A cysteine in a loop, with several arginines in the surrounding surface, marks this site on bacterial arsenate reductase (the glutaredoxin-coupled type). The binder is an antibody Fv. All structures and binding effects here are model predictions, so don't take them as experimental findings.

Target: MSDDTCLYFNPACSNCRGARDLLDERGVPVRIVEYLDERPGREELERLMGMLGIQDPREMMRSKEPQYAELGLATAGRDALLDAIVAHPILLQRPILVRGGRAIIARPPERLLELLAEDPAG

Starting design: VH: EVQLVESGAEVKKPGSSVKVSCKASGDTSDFPRYSWVRQAPGQGLEWMGGIIPKFGLANYAQKFQGRVTITADESTSTAYMELSSLRSEDTAVYYCARDELRDSSSDDSFYVIGVWGQGTTVTVSS VL: QSALTQPASVSGSLGQSVTISCTGSSSDLGDDGYVSWYQQHPGKAPNLMIYDDTRASGVSNRFSGSKSGNTASLTISGLQAEDEADYYCSSDNPKHIYVFGGGTKLTVL

H: and L: mark the binder's heavy and light chains, and unprefixed residues belong to the target. Numbering is sequential along each chain. Each trial is compared with the baseline, the best design so far.

### Trial 1: L:H96R

L:His96, in CDR-L3, only grazes Pro109 and Glu110. The prediction flags L:H96R as a possible affinity gain, and it joins the baseline. The arginine lies against Glu110 and forms a salt bridge with it. That pairing may help, though removing histidine or shifting other contacts could also be responsible.

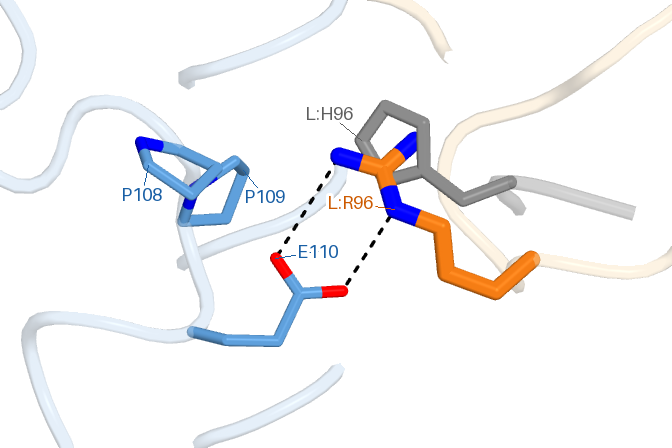
L:H96R beside Pro108, Pro109 and Glu110, with the old side chain gray, the new one orange and target residues blue. Throughout, dashed lines are the polar contacts of just the one model drawn; the text goes by what most predictions agree on, which may be fewer bonds.

### Trial 2: H:L57H and L:Y34L

H:Leu57 (CDR-H2) rests on Glu110, and L:Tyr34 (CDR-L1) on Ser14. With both edits, predicted affinity decreases, so the baseline stands. The histidine adds Leu113, but the leucine loses steady target contact and H:Asp107 lets go of Arg94. Either edit could be responsible.

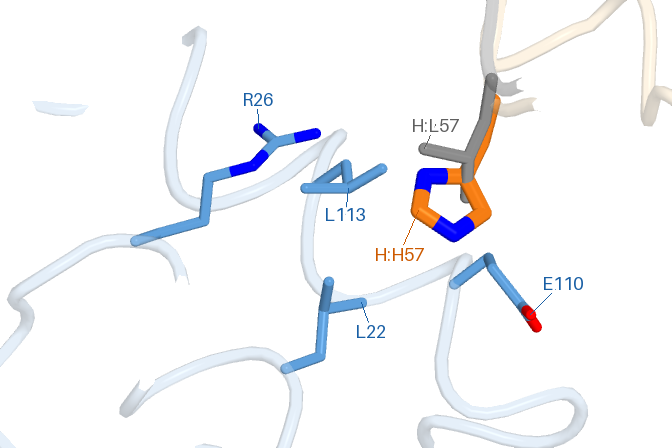
H:L57H with Leu22, Arg26, Glu110 and Leu113.

### Trial 3: H:F31Y

H:Phe31, in CDR-H1, sits against Pro108 and Arg111. Should H:F31Y be adopted, the target is expected to be held about equally tightly, so phenylalanine stays. Tyrosine keeps both contacts and adds a hydrogen bond to Arg111, which suggests the ring does the useful work.

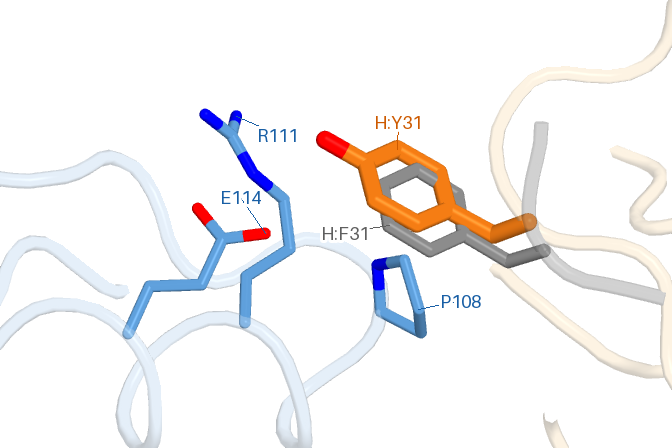
H:F31Y with Pro108, Arg111 and Glu114.

### Trial 4: H:L57Y

This time H:Leu57, next to Glu110, changes alone. In the presence of H:L57Y, modelled binding appears diminished, and the edit is dropped. Tyrosine also reaches Leu22 and Leu113, while H:Asp107 gains a salt bridge to Lys64 and loses its backbone hydrogen bond to Arg94. The larger side chain may shift how the antibody sits.

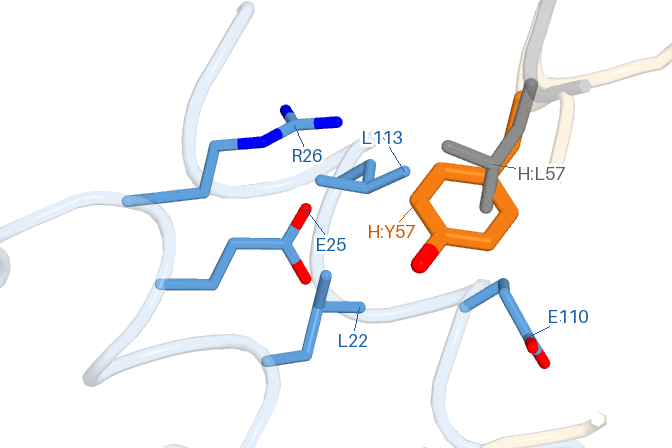
H:L57Y with Leu22, Glu25, Arg26, Glu110 and Leu113.

### Trial 5: H:F55L and H:S109L

H:Phe55 (CDR-H2) covers Glu110, Arg111, Leu113 and Glu114, while H:Ser109 (CDR-H3) makes a backbone hydrogen bond to Asn15. The prediction flags a possible large affinity gain, and both edits enter the baseline.

H:Leu55 touches just Glu110 and Leu113. H:Leu109 keeps the backbone bond and adds packing against Arg107, and H:Asp30 regains a salt bridge to Arg111. Better fit against the helix and added nonpolar contact with Arg107 are both plausible reasons, but neither edit is tested alone.

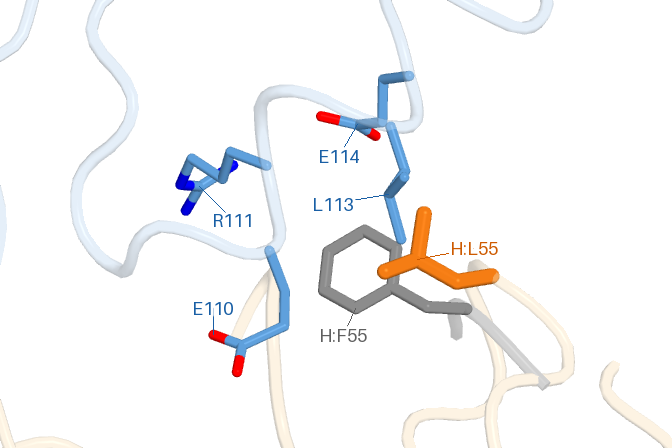
H:F55L with Glu110, Arg111, Leu113 and Glu114.

### Trial 6: H:D107P

H:Asp107, in CDR-H3, forms salt bridges with Arg62 and Arg107 and backbone hydrogen bonds to Arg94 and Arg107. In the event of H:D107P, affinity is predicted to fall sharply, so aspartate stays. Proline merely brushes Arg62 and Arg94. It has no charge or backbone NH and restricts the loop, all of which could contribute.

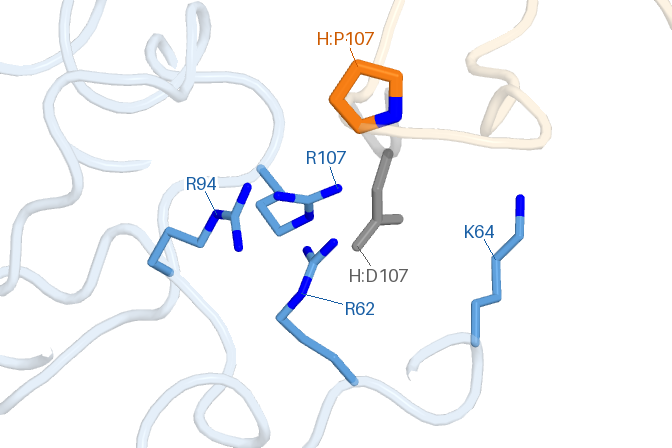
H:D107P with Arg62, Lys64, Arg94 and Arg107.

### Trial 7: H:F31D and L:D32E

H:Phe31 now contacts Pro108, Glu110 and Arg111, and L:Asp32 (CDR-L1) pairs with Arg17. Should both edits be adopted, the predicted hold is far weaker, so neither is kept. L:Glu32 preserves its salt bridge, whereas H:Asp31 gives up the ring's packing and puts negative charge near Glu114. That makes H:F31D the likelier cause, though it isn't isolated.

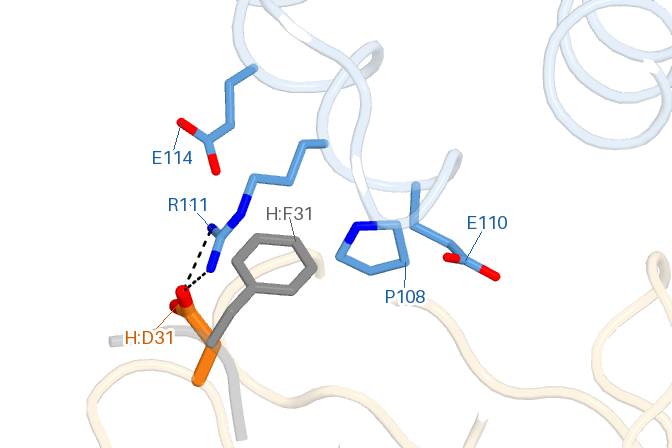
H:F31D with Pro108, Glu110, Arg111 and Glu114.

### Trial 8: H:D107L

Leucine replaces the aspartate that bridges Arg62 and Arg107. In its presence, computed binding appears greatly diminished, and the baseline holds. It lies against Arg62, Lys64 and Glu65 and retains the backbone bond to Arg107, but both salt bridges go, and H:Asp108 loses contacts with Ser14 and Asn15. Nonpolar packing seems a poor substitute for charge here.

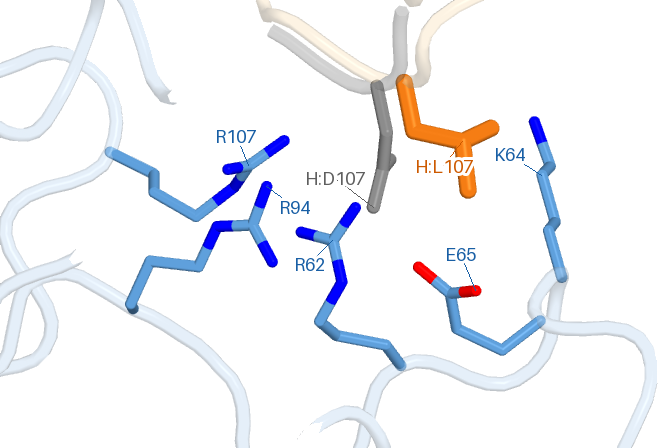
H:D107L with Arg62, Lys64, Glu65, Arg94 and Arg107.

### Trial 9: H:D107Y and H:D108I

Next to the arginine-bound H:Asp107, H:Asp108 hydrogen-bonds to the backbone of Ser14 and Asn15 and pairs with Arg94. Replacing both is flagged as a possible large loss in predicted affinity, and neither edit stays. The tyrosine makes only glancing contacts, including with Cys13, and the isoleucine hardly reaches Ser14. The loop has probably lost its polar anchors.

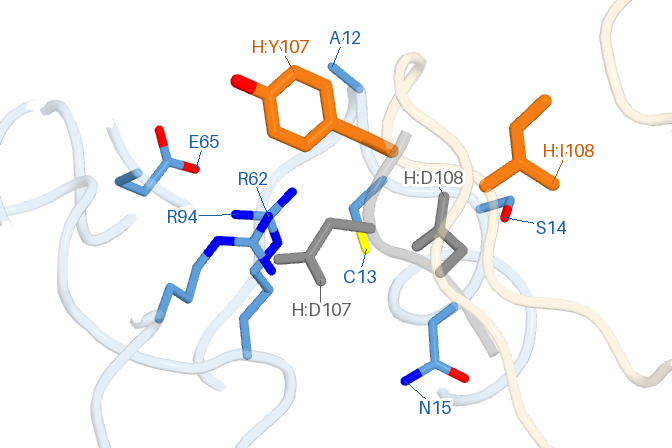
H:D107Y and H:D108I with Cys13, Ser14, Asn15, Arg62 and Arg94.

### Trial 10: H:K54D and H:S106F

H:Lys54 (CDR-H2) pairs with Glu114 but sits near the like-charged Arg111, and H:Ser106 (CDR-H3) skims Arg94. With these edits, predicted affinity roughly stays put, as does the baseline. H:Asp54 has no steady partner, while H:Phe106 makes a backbone hydrogen bond to Arg94. The edits may each matter little, or they may cancel.

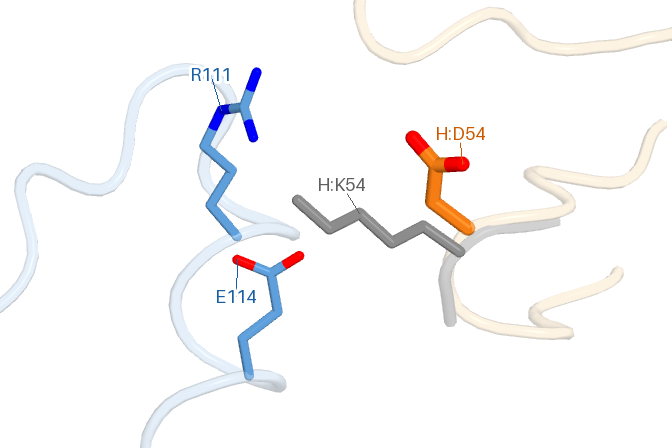
H:K54D with Arg111 and Glu114.

### Trial 11: H:D108G and L:R96G

H:Asp108 engages Ser14, Asn15 and Arg94, and L:Arg96 pairs with Glu110. Should both become glycine, the target is expected to be held more weakly, so the pair is dropped. Those contacts largely vanish, and H:Asp107 loses both backbone hydrogen bonds. A looser CDR-H3 may be the reason, but this trial cannot separate the edits.

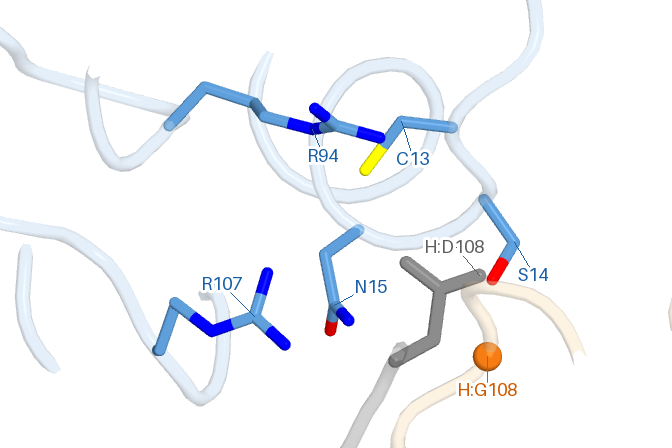
H:D108G with Cys13, Ser14, Asn15, Arg94 and Arg107.

### Trial 12: L:D32W

L:Asp32 forms a salt bridge with Arg17. In the presence of L:D32W, modelled binding appears diminished, and aspartate stays. Tryptophan leans on Arg17, but that contact apparently doesn't repay the lost charge pair.

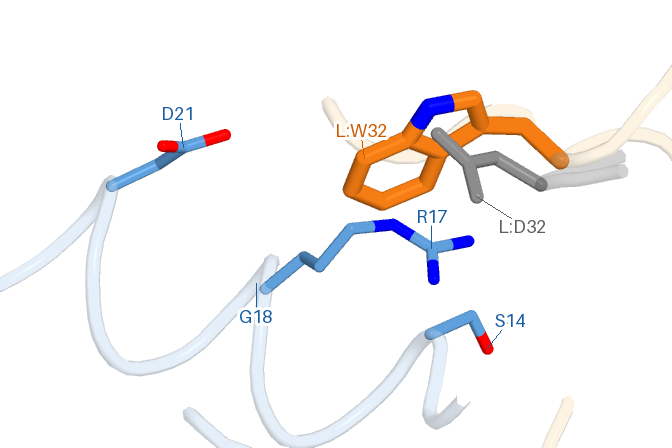
L:D32W with Ser14, Arg17, Gly18 and Asp21.

### Trial 13: H:I52M and L:D32A

H:Ile52 (CDR-H2) rests on Glu110, and L:Asp32 pairs with Arg17. The prediction flags a possible affinity loss, so both edits are set aside. Methionine still contacts Glu110, while alanine only grazes Ser14. The missing salt bridge is again a likely reason, although methionine may contribute.

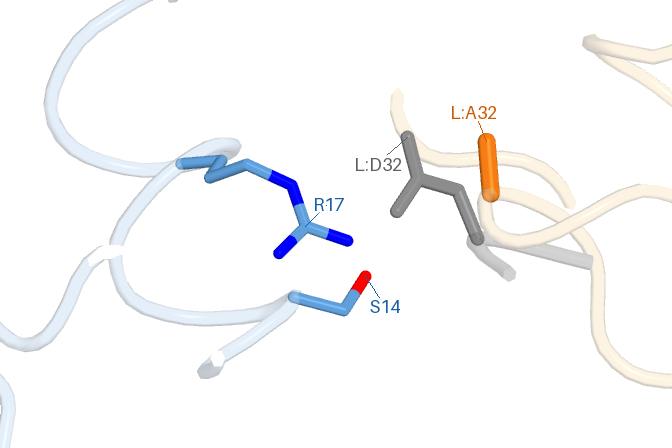
L:D32A with Ser14 and Arg17.

### Trial 14: H:D108R

This edit reverses the charge that faces Ser14, Asn15 and Arg94. With H:D108R, affinity is expected to decrease steeply, and the baseline stands. The arginine keeps only packing against Ser14. H:Asp103 also loses its salt bridge to Arg107, and H:Asp107 its backbone bonds, so a long cation in this basic patch probably unsettles the loop.

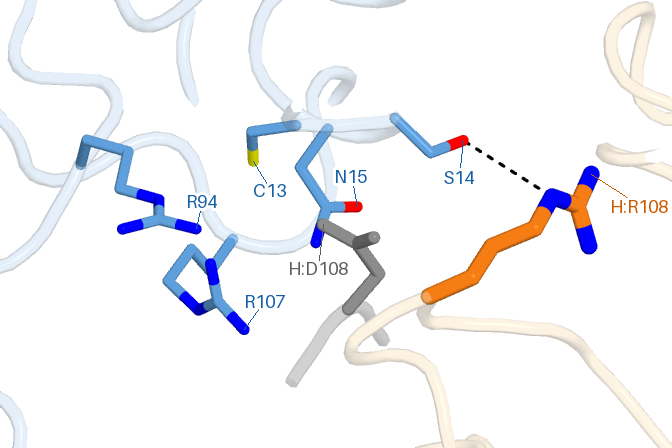
H:D108R with Cys13, Ser14, Asn15, Arg94 and Arg107.

### Trial 15: H:L57F and H:D107L

H:Leu57 touches Glu110, and H:Asp107 engages Arg62, Arg94 and Arg107. Should both edits be adopted, the predicted hold is weaker, so neither is kept. Phenylalanine adds Leu113, while leucine again forfeits the salt bridges, the probable cost. The loss is milder than with H:D107L alone, which the contacts don't clearly explain.

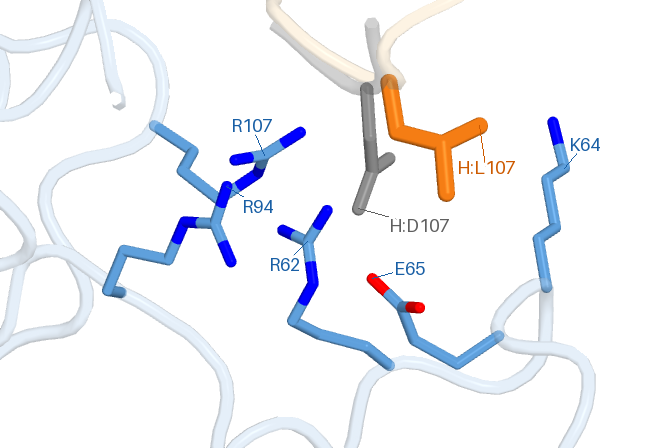
H:D107L with Arg62, Lys64, Glu65, Arg94 and Arg107.

### Trial 16: L:R96G

Now L:Arg96, paired with Glu110, changes alone. In the presence of L:R96G, computed binding appears essentially unaffected, and the baseline keeps arginine. Glycine scarcely reaches Glu110, so the salt bridge looks dispensable in this background. That points to H:D108G as the main cost in trial 11.

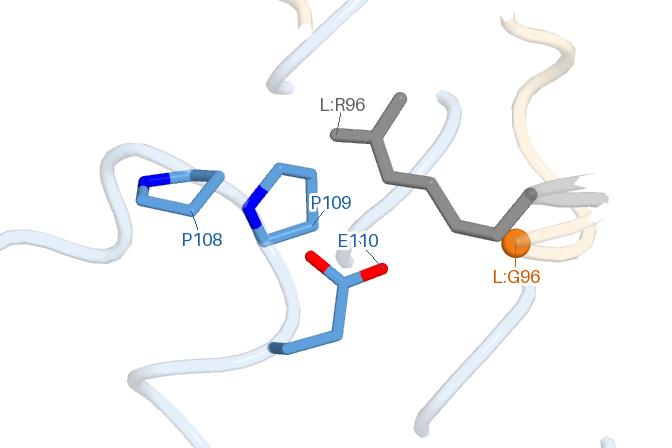
L:R96G with Pro108, Pro109 and Glu110.

### Trial 17: H:L101I and H:D107W

H:Leu101 (CDR-H3) lies on Pro108, and H:Asp107 bridges Arg62 and Arg107. The prediction flags a possible large affinity loss, and the pair is dropped. Isoleucine keeps the Pro108 contact. Tryptophan rests against Arg62 and Lys64 without salt bridges, and H:Asp108 slips off Asn15. Losing the aspartate is the likelier cause, given its other replacements.

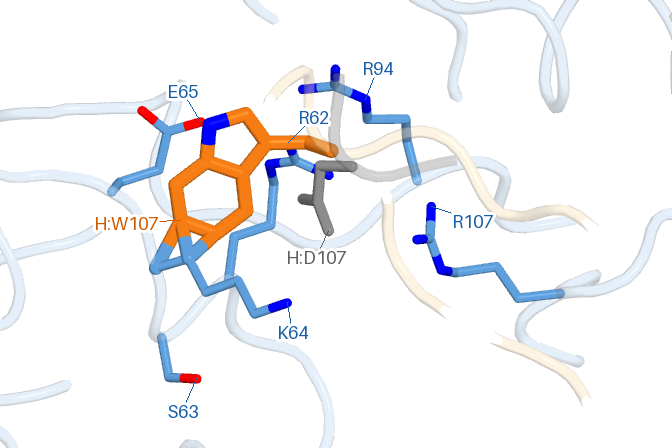
H:D107W with Arg62, Lys64, Glu65, Arg94 and Arg107.

### What this target wants

The best design is the one from trial 5, carrying L:H96R, H:F55L and H:S109L. It is predicted to bind far better than the start, with a confidently modelled interface.

Final design: VH: EVQLVESGAEVKKPGSSVKVSCKASGDTSDFPRYSWVRQAPGQGLEWMGGIIPKLGLANYAQKFQGRVTITADESTSTAYMELSSLRSEDTAVYYCARDELRDSSSDDLFYVIGVWGQGTTVTVSS VL: QSALTQPASVSGSLGQSVTISCTGSSSDLGDDGYVSWYQQHPGKAPNLMIYDDTRASGVSNRFSGSKSGNTASLTISGLQAEDEADYYCSSDNPKRIYVFGGGTKLTVL

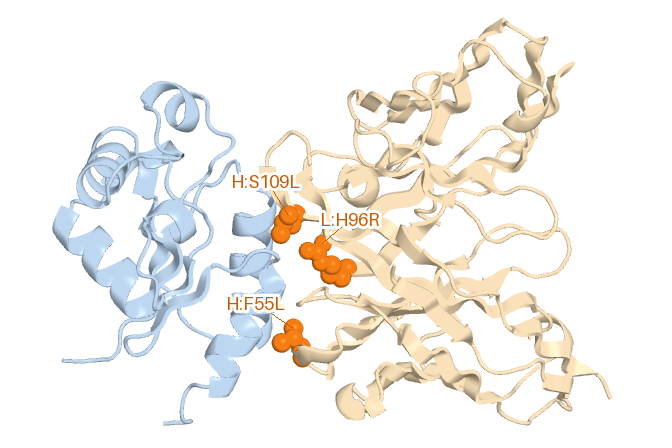
The final complex, with the target pale blue, the binder pale orange and side chains that differ from the start as orange spheres.

Above all, the predictions favor acidic side chains facing the target's arginines: H:Asp107 for Arg62 and Arg107, H:Asp108 for Arg94 and the Ser14–Asn15 backbone, and L:Asp32 for Arg17. They also favor an aromatic ring at H:31 against Pro108 and Arg111, leucines together at H:55 and H:109, and leucine over tyrosine at H:57. Arginine is preferred to histidine at L:96, although glycine does about as well in the final background.

They disfavor trading those aspartates for nonpolar bulk, placing proline at H:107 or arginine at H:108, and probably putting an acid at H:31 near Glu114.